Nanobody mutations against the reductase component of p-hydroxyphenylacetate 3-hydroxylase

A surface where a helix lies beside a beta strand poses a mixed chemical problem. This site, on the reductase component of p-hydroxyphenylacetate 3-hydroxylase from Pseudomonadota, sets a glutamate and several arginines among serines and nonpolar side chains. A binder has to cover the nonpolar parts while compensating any polar groups that it cuts off from water.

Target sequence: MFEPSPERFRAALGRFATGVTIVTARAADGAPVGLTANSFNSVSLEPPLVLWSLALRSRALPVFESAAHYAIHVLGVTQQALAQRFASRQADRWAGVAWTPNADGVPLLPDCAAVFECRSRSRYVEGDHVILVAEVLRCRHDGTASPLLYHGGRFYTEHPL

Starting nanobody (VHH): QVQLQESGGGLVQSGGSLRLSCAASRNGSVLGTMGWYRQAPGNQRELVASITLSRITNYVDSVKGRFTISRDIAENTVYLQMNSLNPEDTAVYYCKGLNIYNGEKYAYWGKGTQVTVSS

Predicted starting complex, target first:
Amino acid sequence: MFEPSPERFRAALGRFATGVTIVTARAADGAPVGLTANSFNSVSLEPPLVLWSLALRSRALPVFESAAHYAIHVLGVTQQALAQRFASRQADRWAGVAWTPNADGVPLLPDCAAVFECRSRSRYVEGDHVILVAEVLRCRHDGTASPLLYHGGRFYTEHPL
Amino acid sequence: QVQLQESGGGLVQSGGSLRLSCAASRNGSVLGTMGWYRQAPGNQRELVASITLSRITNYVDSVKGRFTISRDIAENTVYLQMNSLNPEDTAVYYCKGLNIYNGEKYAYWGKGTQVTVSS
């Protein structure tokens, strides 16, 4: 039997290729907030539900625990730098970043492979993370965008079979 | 729906201590900000202390240094440690929890627990 040490567990998790998302919201003071996440998954078609998870130690938790609305952006291959920016500890991640507010005031990033405009539905604490479930109010996609993929700690894109 | 159940109130001499607990029902979404309010006879209910899911705390000035709010996220429980109590702390203490469900903010209140501080 192989005990799930942190290193072994992380290595095993890394074999599961994911897309890359940026999740955005407004802080209480109106400032835009965003972070890179690869925990996005679908939940339900009717109603249209998605989930993602956020570490309880995340500096973004204060914003997302109280946000009624947020947006989840599925990144395309040309957006690797944006993914790295919103994963970093950079003091002003938003400097020079183009965005526009949606009807709920949520920052939307342009040129993404897909966007899910969400209403916070429910939250569930499990271990050291919170699972955030949202209802999708509006969504769109760009079928011509090659995806940004994350696998084994590295970024890739699709290769046709 | 969330149900809140307070405990730990009672009668204590001035200078004494009490620890209040508030357990939230475990059926559903975790609460965000939780807190304690108090209401003395003839007064409006006032905030005493609050704590977010991120464990950011806030206190009214009159209790700073004497009261400590904490929470056990796994047990869905919030606590108020009250030290150096004085008669002005006498009130009914209410637990409050906030949730966002389907984009709407909800507030839940417990039934309250009496704290009486004698001279």

All structures and binding effects described here were computed rather than measured. Numbering is sequential along each chain and follows no antibody scheme.

In the starting model, binder Ser29 and Val30 in CDR1 lay along the target strand from Ser122 to Val125. CDR2 met the helix at target Leu61, Pro62 and Glu65, and CDR3 reached from target Ser66 to the strand backbone at Ser120 and Arg121. This design was the first baseline, and every mutation below was made in the binder.

The first variant changed Ser54 to Tyr in CDR2, which pushed predicted binding sharply downward. The serine had touched target Pro62 and hydrogen-bonded to Glu65 through both backbone and side chain. The variant could not be placed reliably on the target. A phenol ring is probably too large to put its hydroxyl where serine did.

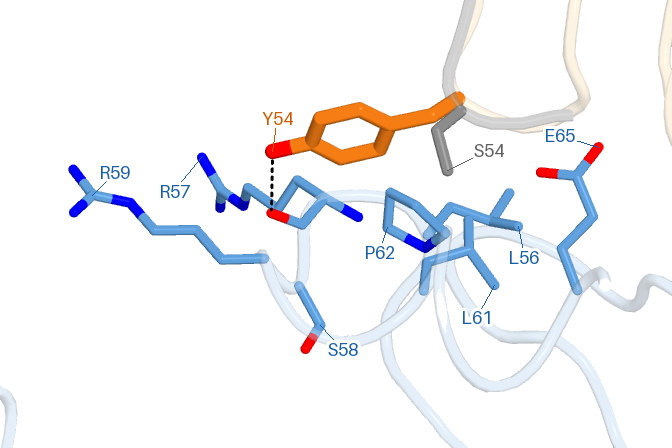
Ser54 to Tyr near target Leu61, Pro62 and Glu65, with the old side chain gray, the new one orange and target residues blue. These views use one predicted model apiece and draw its polar contacts as dashes; only those that persist from model to model count as bonds in the text.

The consequence of Val30 to Leu in CDR1 was greatly weakened predicted binding. Valine had paired its backbone with that of target Arg123 and rested against Arg123 and Val125. No dependable model of the complex emerged. Beta-branched valine favors an extended backbone, so it may suit this pairing better than leucine.

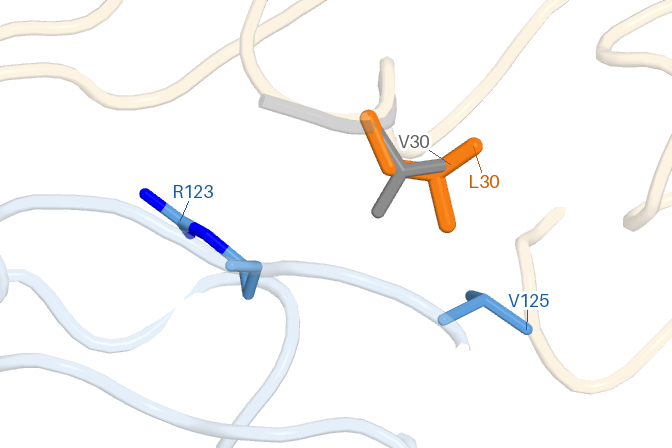
Val30 to Leu beside target Arg123 and Val125.

The variant combining Ile100 to Tyr and Asn102 to Gln in CDR3 was predicted to be strongly affinity-lowering. Ile100 had contacted target Ser66 and hydrogen-bonded through its backbone to Arg123, while binder Asn102 had paired with the main chain of target Ser120 and Arg121. The variant's position was uncertain. Either larger side chain could have disturbed the loop.

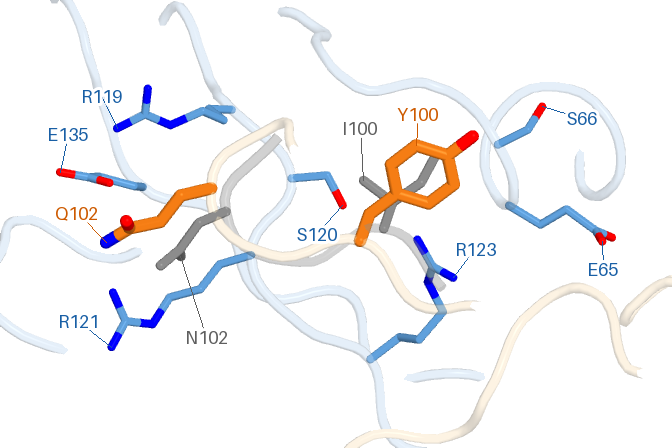
Ile100 to Tyr and Asn102 to Gln near target Ser66, Ser120, Arg121 and Arg123.

Together, Ser29 to Asn in CDR1 and Ile100 to Leu in CDR3 pushed predicted binding upward. Asn29 kept the serine's contact with target Ser122 and its hydrogen bond to the Arg123 backbone. Leu100 still touched target Ser66 and now lay against Arg123, although hydrogen bonds to that arginine from binder Asn99 and the position 100 backbone dropped out. Leucine may fit the arginine's aliphatic stem better, but neither mutation was tested alone. Both entered the baseline.

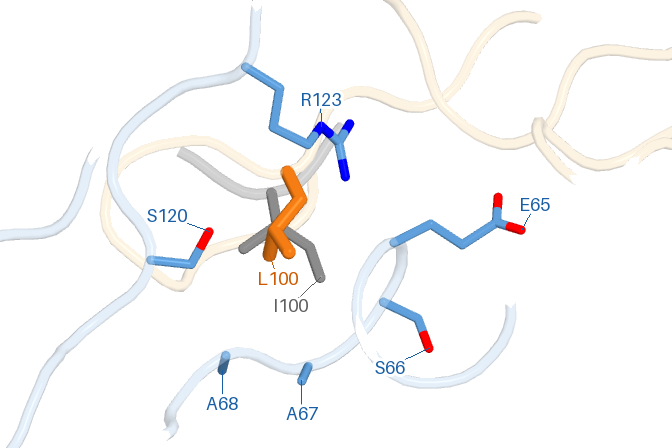
Ile100 to Leu near target Ser66, Ala67 and Arg123.

Changing Gly28 to Pro in CDR1 resulted in weaker computed binding. Glycine had only grazed target Arg123 and Tyr124. Proline settled against Tyr124, but binder Ser54 lost its side-chain hydrogen bond to target Glu65. The rigid ring may have shifted the binder enough to cost more than the new contact returned.

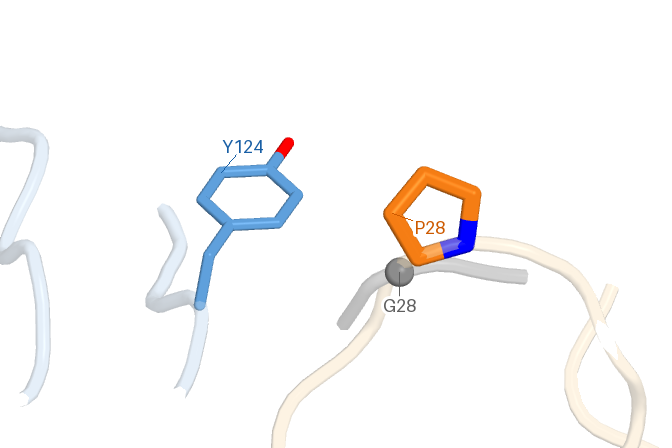
Gly28 to Pro beside target Tyr124.

The variant pairing Val30 to Leu with Ile56 to Thr in CDR2 was modelled as affinity-lowering. Leu30 kept the backbone pairing with target Arg123, but its side chain now lay on Val125 and Val130. Thr56 gave up the isoleucine's contact with target Pro62. Binder framework residue Ile73 gained contact with target Leu56, while binder Leu53 and Ser54 lost their hydrogen bonds to target Glu65. This suggested that CDR2 had loosened from the helix, through either mutation or both.

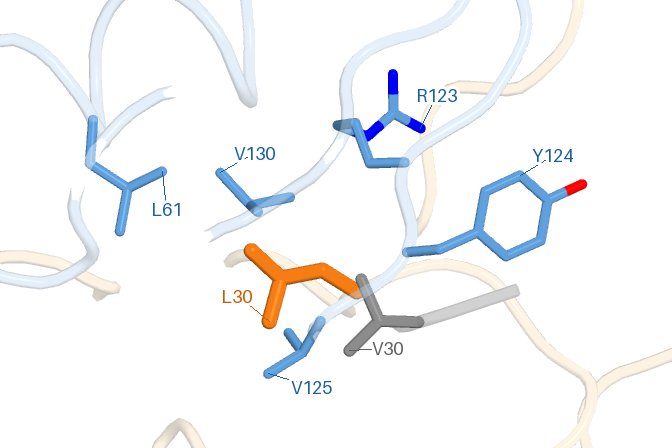
Val30 to Leu near target Arg123, Val125 and Val130.

Asn99 to Gln in CDR3 moved predicted binding upward. Asparagine had been in marginal contact with target Arg123, and glutamine made no consistent contact. Elsewhere, binder Asn29 gained a hydrogen bond to the Arg123 side chain, and binder Tyr101 lost contact with target Ser122. The benefit was presumably indirect, perhaps through loop shape. Gln99 was carried forward.

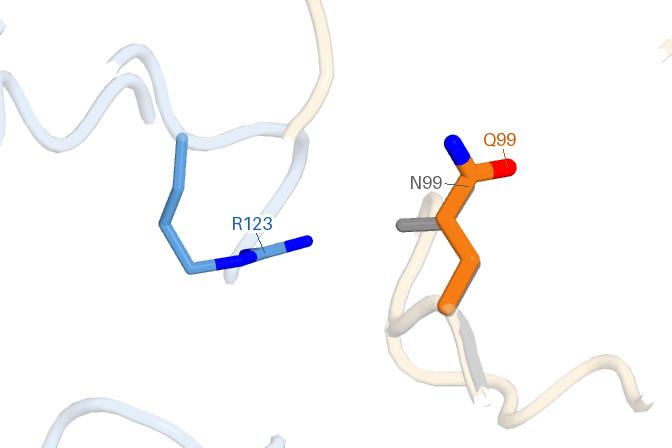
Asn99 to Gln near target Arg123.

The consequence of Thr33 to Ile in CDR1, together with Leu100 to Ile, was weakened predicted binding. Thr33 had just brushed target Glu65, and Ile33 found no lasting partner. Ile100 still touched target Ser66 and Arg123 but lacked the backbone hydrogen bond to Arg123, which Leu100 had regained in this baseline. Binder Asn29 lost its bond to the same arginine's side chain, while binder Tyr101 gained one to target Arg121. The result was consistent with a preference for leucine over isoleucine, without isolating it.

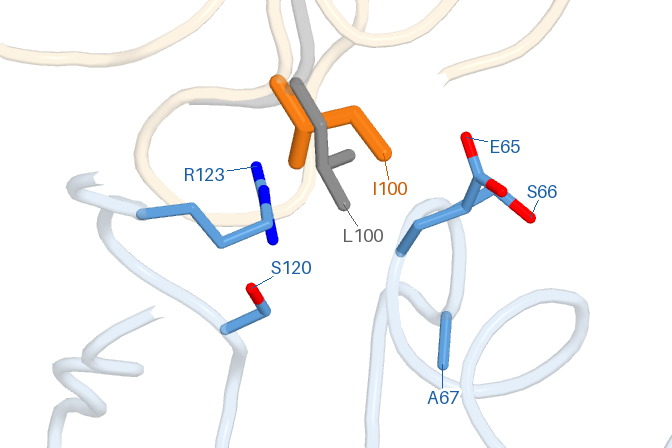
Leu100 to Ile near target Glu65, Ser66 and Arg123.

The variant with Gly32 to Ile in CDR1 and Thr52 to Ser in CDR2 was computed to be affinity-enhancing. Both original residues had scarcely reached target Glu65. Ile32 now lay against target Ser66 and Arg123, spanning helix and strand, and Ser52 hydrogen-bonded to Glu65. Filling the space left by glycine and giving the carboxylate another donor were both plausible gains, though their shares were unknown. Both mutations joined the baseline.

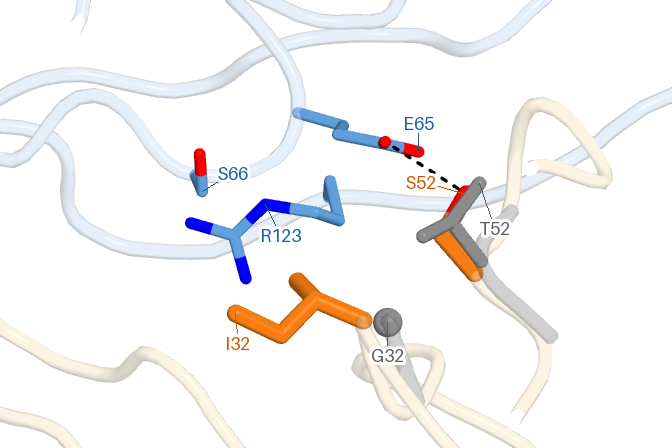
Gly32 to Ile and Thr52 to Ser near target Glu65, Ser66 and Arg123.

On this baseline, Val30 to Leu pushed predicted binding downward. Leucine kept the backbone pairing with target Arg123 and the contacts with Arg123 and Val125, so the contacts did not explain the loss. Leucine had now fared worse than valine in each background tried.

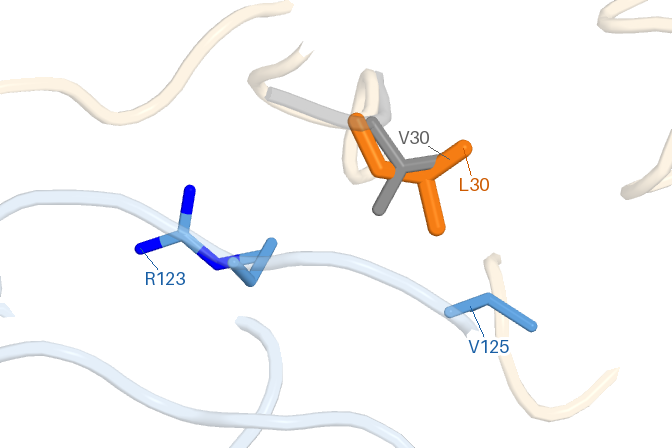
Val30 to Leu with target Arg123 and Val125.

Changing Leu53 to Arg in CDR2 led to much weaker modelled binding. Leucine had leaned on target Glu65 and hydrogen-bonded to it through the backbone. The variant gave no trustworthy binding arrangement. Although arginine can pair with glutamate, its length or the nearby positive charge of target Arg123 may have worked against it.

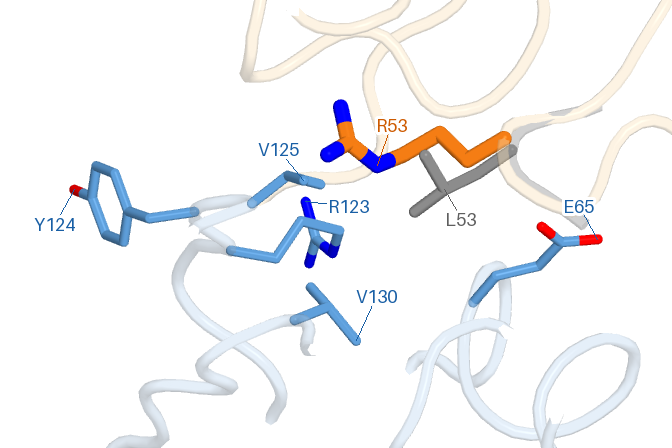
Leu53 to Arg, overlaid on the baseline pose, near target Glu65, Arg123 and Val125.

The variant carrying Leu53 to His and Ser54 to Phe was predicted to be strongly affinity-lowering. Both original residues had hydrogen-bonded to target Glu65, and Ser54 had also touched Leu61 and Pro62. The new complex was too uncertain to interpret. As with Tyr54, a ring may have crowded the helix, although the histidine could also have contributed.

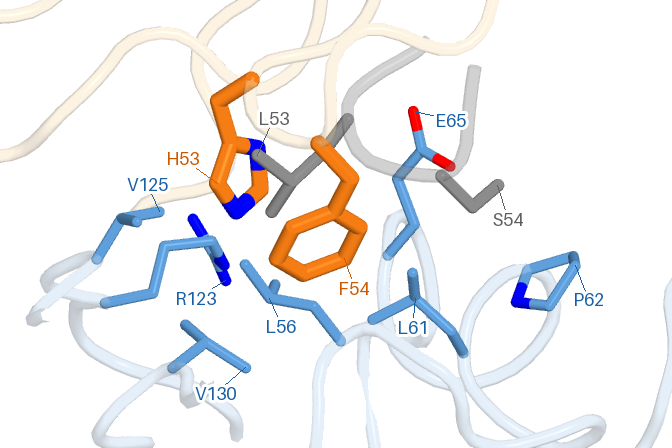
Leu53 to His and Ser54 to Phe near target Leu61, Pro62 and Glu65.

Ile32 to Met in CDR1 moved computed binding downward. Methionine kept the contact with target Ser66 but not with Arg123, and binder Asn29 lost its hydrogen bond to that arginine's side chain. A compact, branched residue may fill this space better than a long, flexible one.

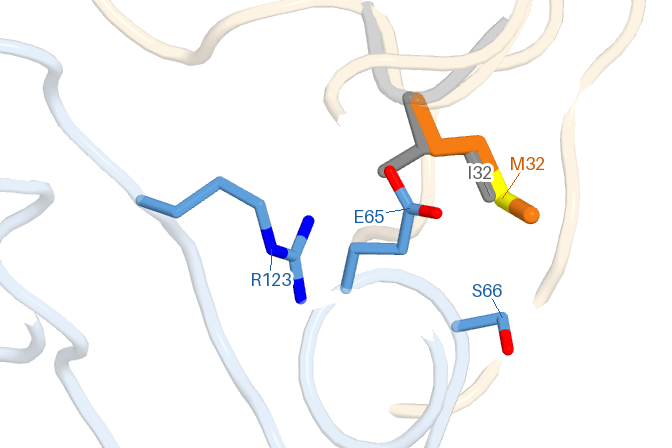
Ile32 to Met near target Glu65, Ser66 and Arg123.

The consequence of Tyr101 to Phe in CDR3 was essentially preserved predicted binding. Either ring rested against target Arg121, suggesting that the hydroxyl added little. The baseline kept tyrosine.

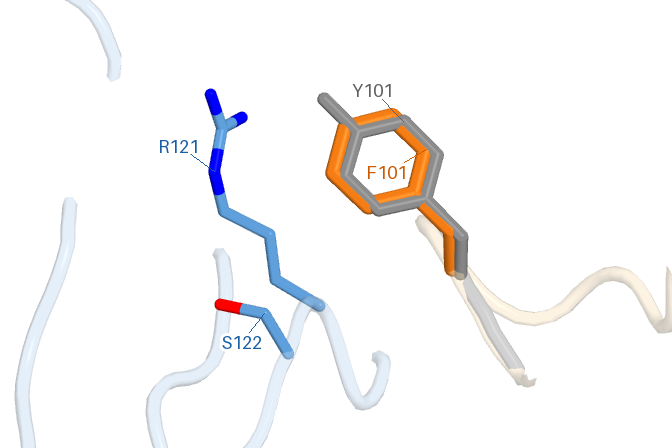
Tyr101 to Phe beside target Arg121 and Ser122.

The Val30 to Asp variant was modelled as affinity-lowering. Aspartate still touched target Arg123 and hydrogen-bonded to it through the binder backbone, but the pairing between main chains and the Val125 contact were gone. Binder Asn29 lost its contact with target Ser122 and its hydrogen bonds to Arg123, while binder Tyr101 picked up Ser122. A negative charge near the arginine apparently could not replace valine's nonpolar fit along the strand.

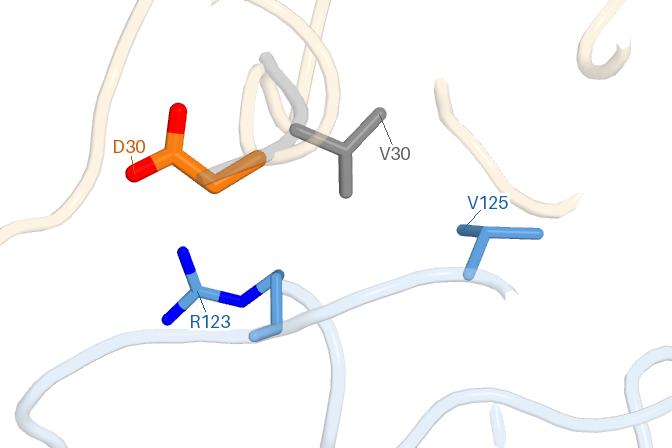
Val30 to Asp beside target Arg123 and Val125.

Basically, Leu100 to Met left predicted binding where it was. Methionine touched target Ser66 and Ala67, giving up leucine's contact and backbone hydrogen bond with Arg123. That arginine also lost its side-chain bond to binder Asn29 and its contact with binder Ile32, while binder Tyr101 gained a hydrogen bond to target Arg121. The new contacts may have compensated, or those with Arg123 may matter less than the Met32 result suggested. Leucine stayed in the baseline.

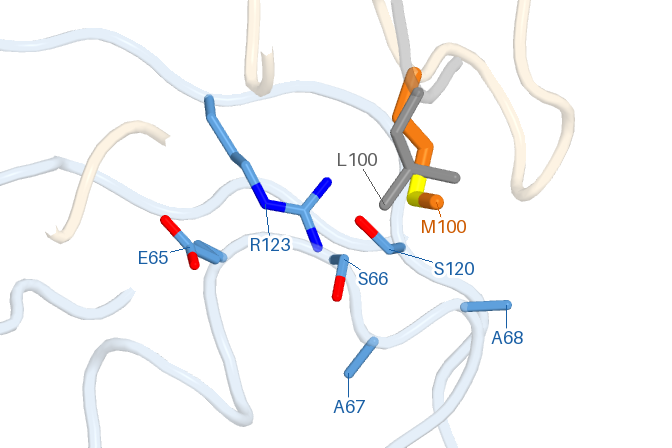
Leu100 to Met near target Ser66, Ala67 and Arg123.

The best design overall carried Ser29 to Asn, Gly32 to Ile, Thr52 to Ser, Asn99 to Gln and Ile100 to Leu. Its predicted binding was far better than that of the starting nanobody, and its interface was modelled with confidence.

Final sequence: QVQLQESGGGLVQSGGSLRLSCAASRNGNVLITMGWYRQAPGNQRELVASISLSRITNYVDSVKGRFTISRDIAENTVYLQMNSLNPEDTAVYYCKGLQLYNGEKYAYWGKGTQVTVSS

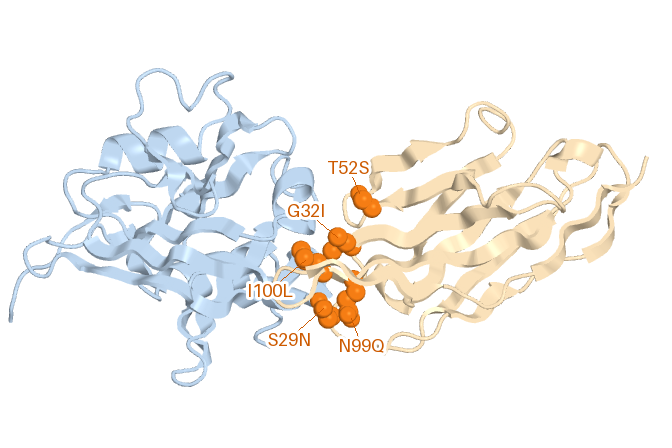
The whole final complex, with the target pale blue, the binder pale orange and the side chains that differ from the start as orange spheres.

Along the target strand, the predictions favor backbone pairing, from binder Val30 to target Arg123 and from binder Asn102 and Gly103 to the Ser120 and Arg121 segment. Position 30 is best served by small, branched, nonpolar valine, which shares target Val125 with binder Ile73. Asparagine fits at binder position 29, and either tyrosine or phenylalanine at 101 can cover target Arg121.

At the helix, they favor small hydroxyl side chains at binder positions 52 and 54 around target Glu65, with Leu53 between them and Ile56 against target Pro62. Between helix and strand, they favor isoleucine at binder position 32 and leucine or methionine at 100, with Gln99 apparently helping indirectly. The support for Asn29 and Ser52 comes only from paired mutations.

The changes to avoid, on these predictions, are aromatic rings at binder position 54, arginine at 53, leucine or aspartate at 30, proline at 28 and methionine at 32. His53, Thr56, Ile33, Tyr100 and Gln102 remain suspect, having appeared only in pairs that weakened predicted binding.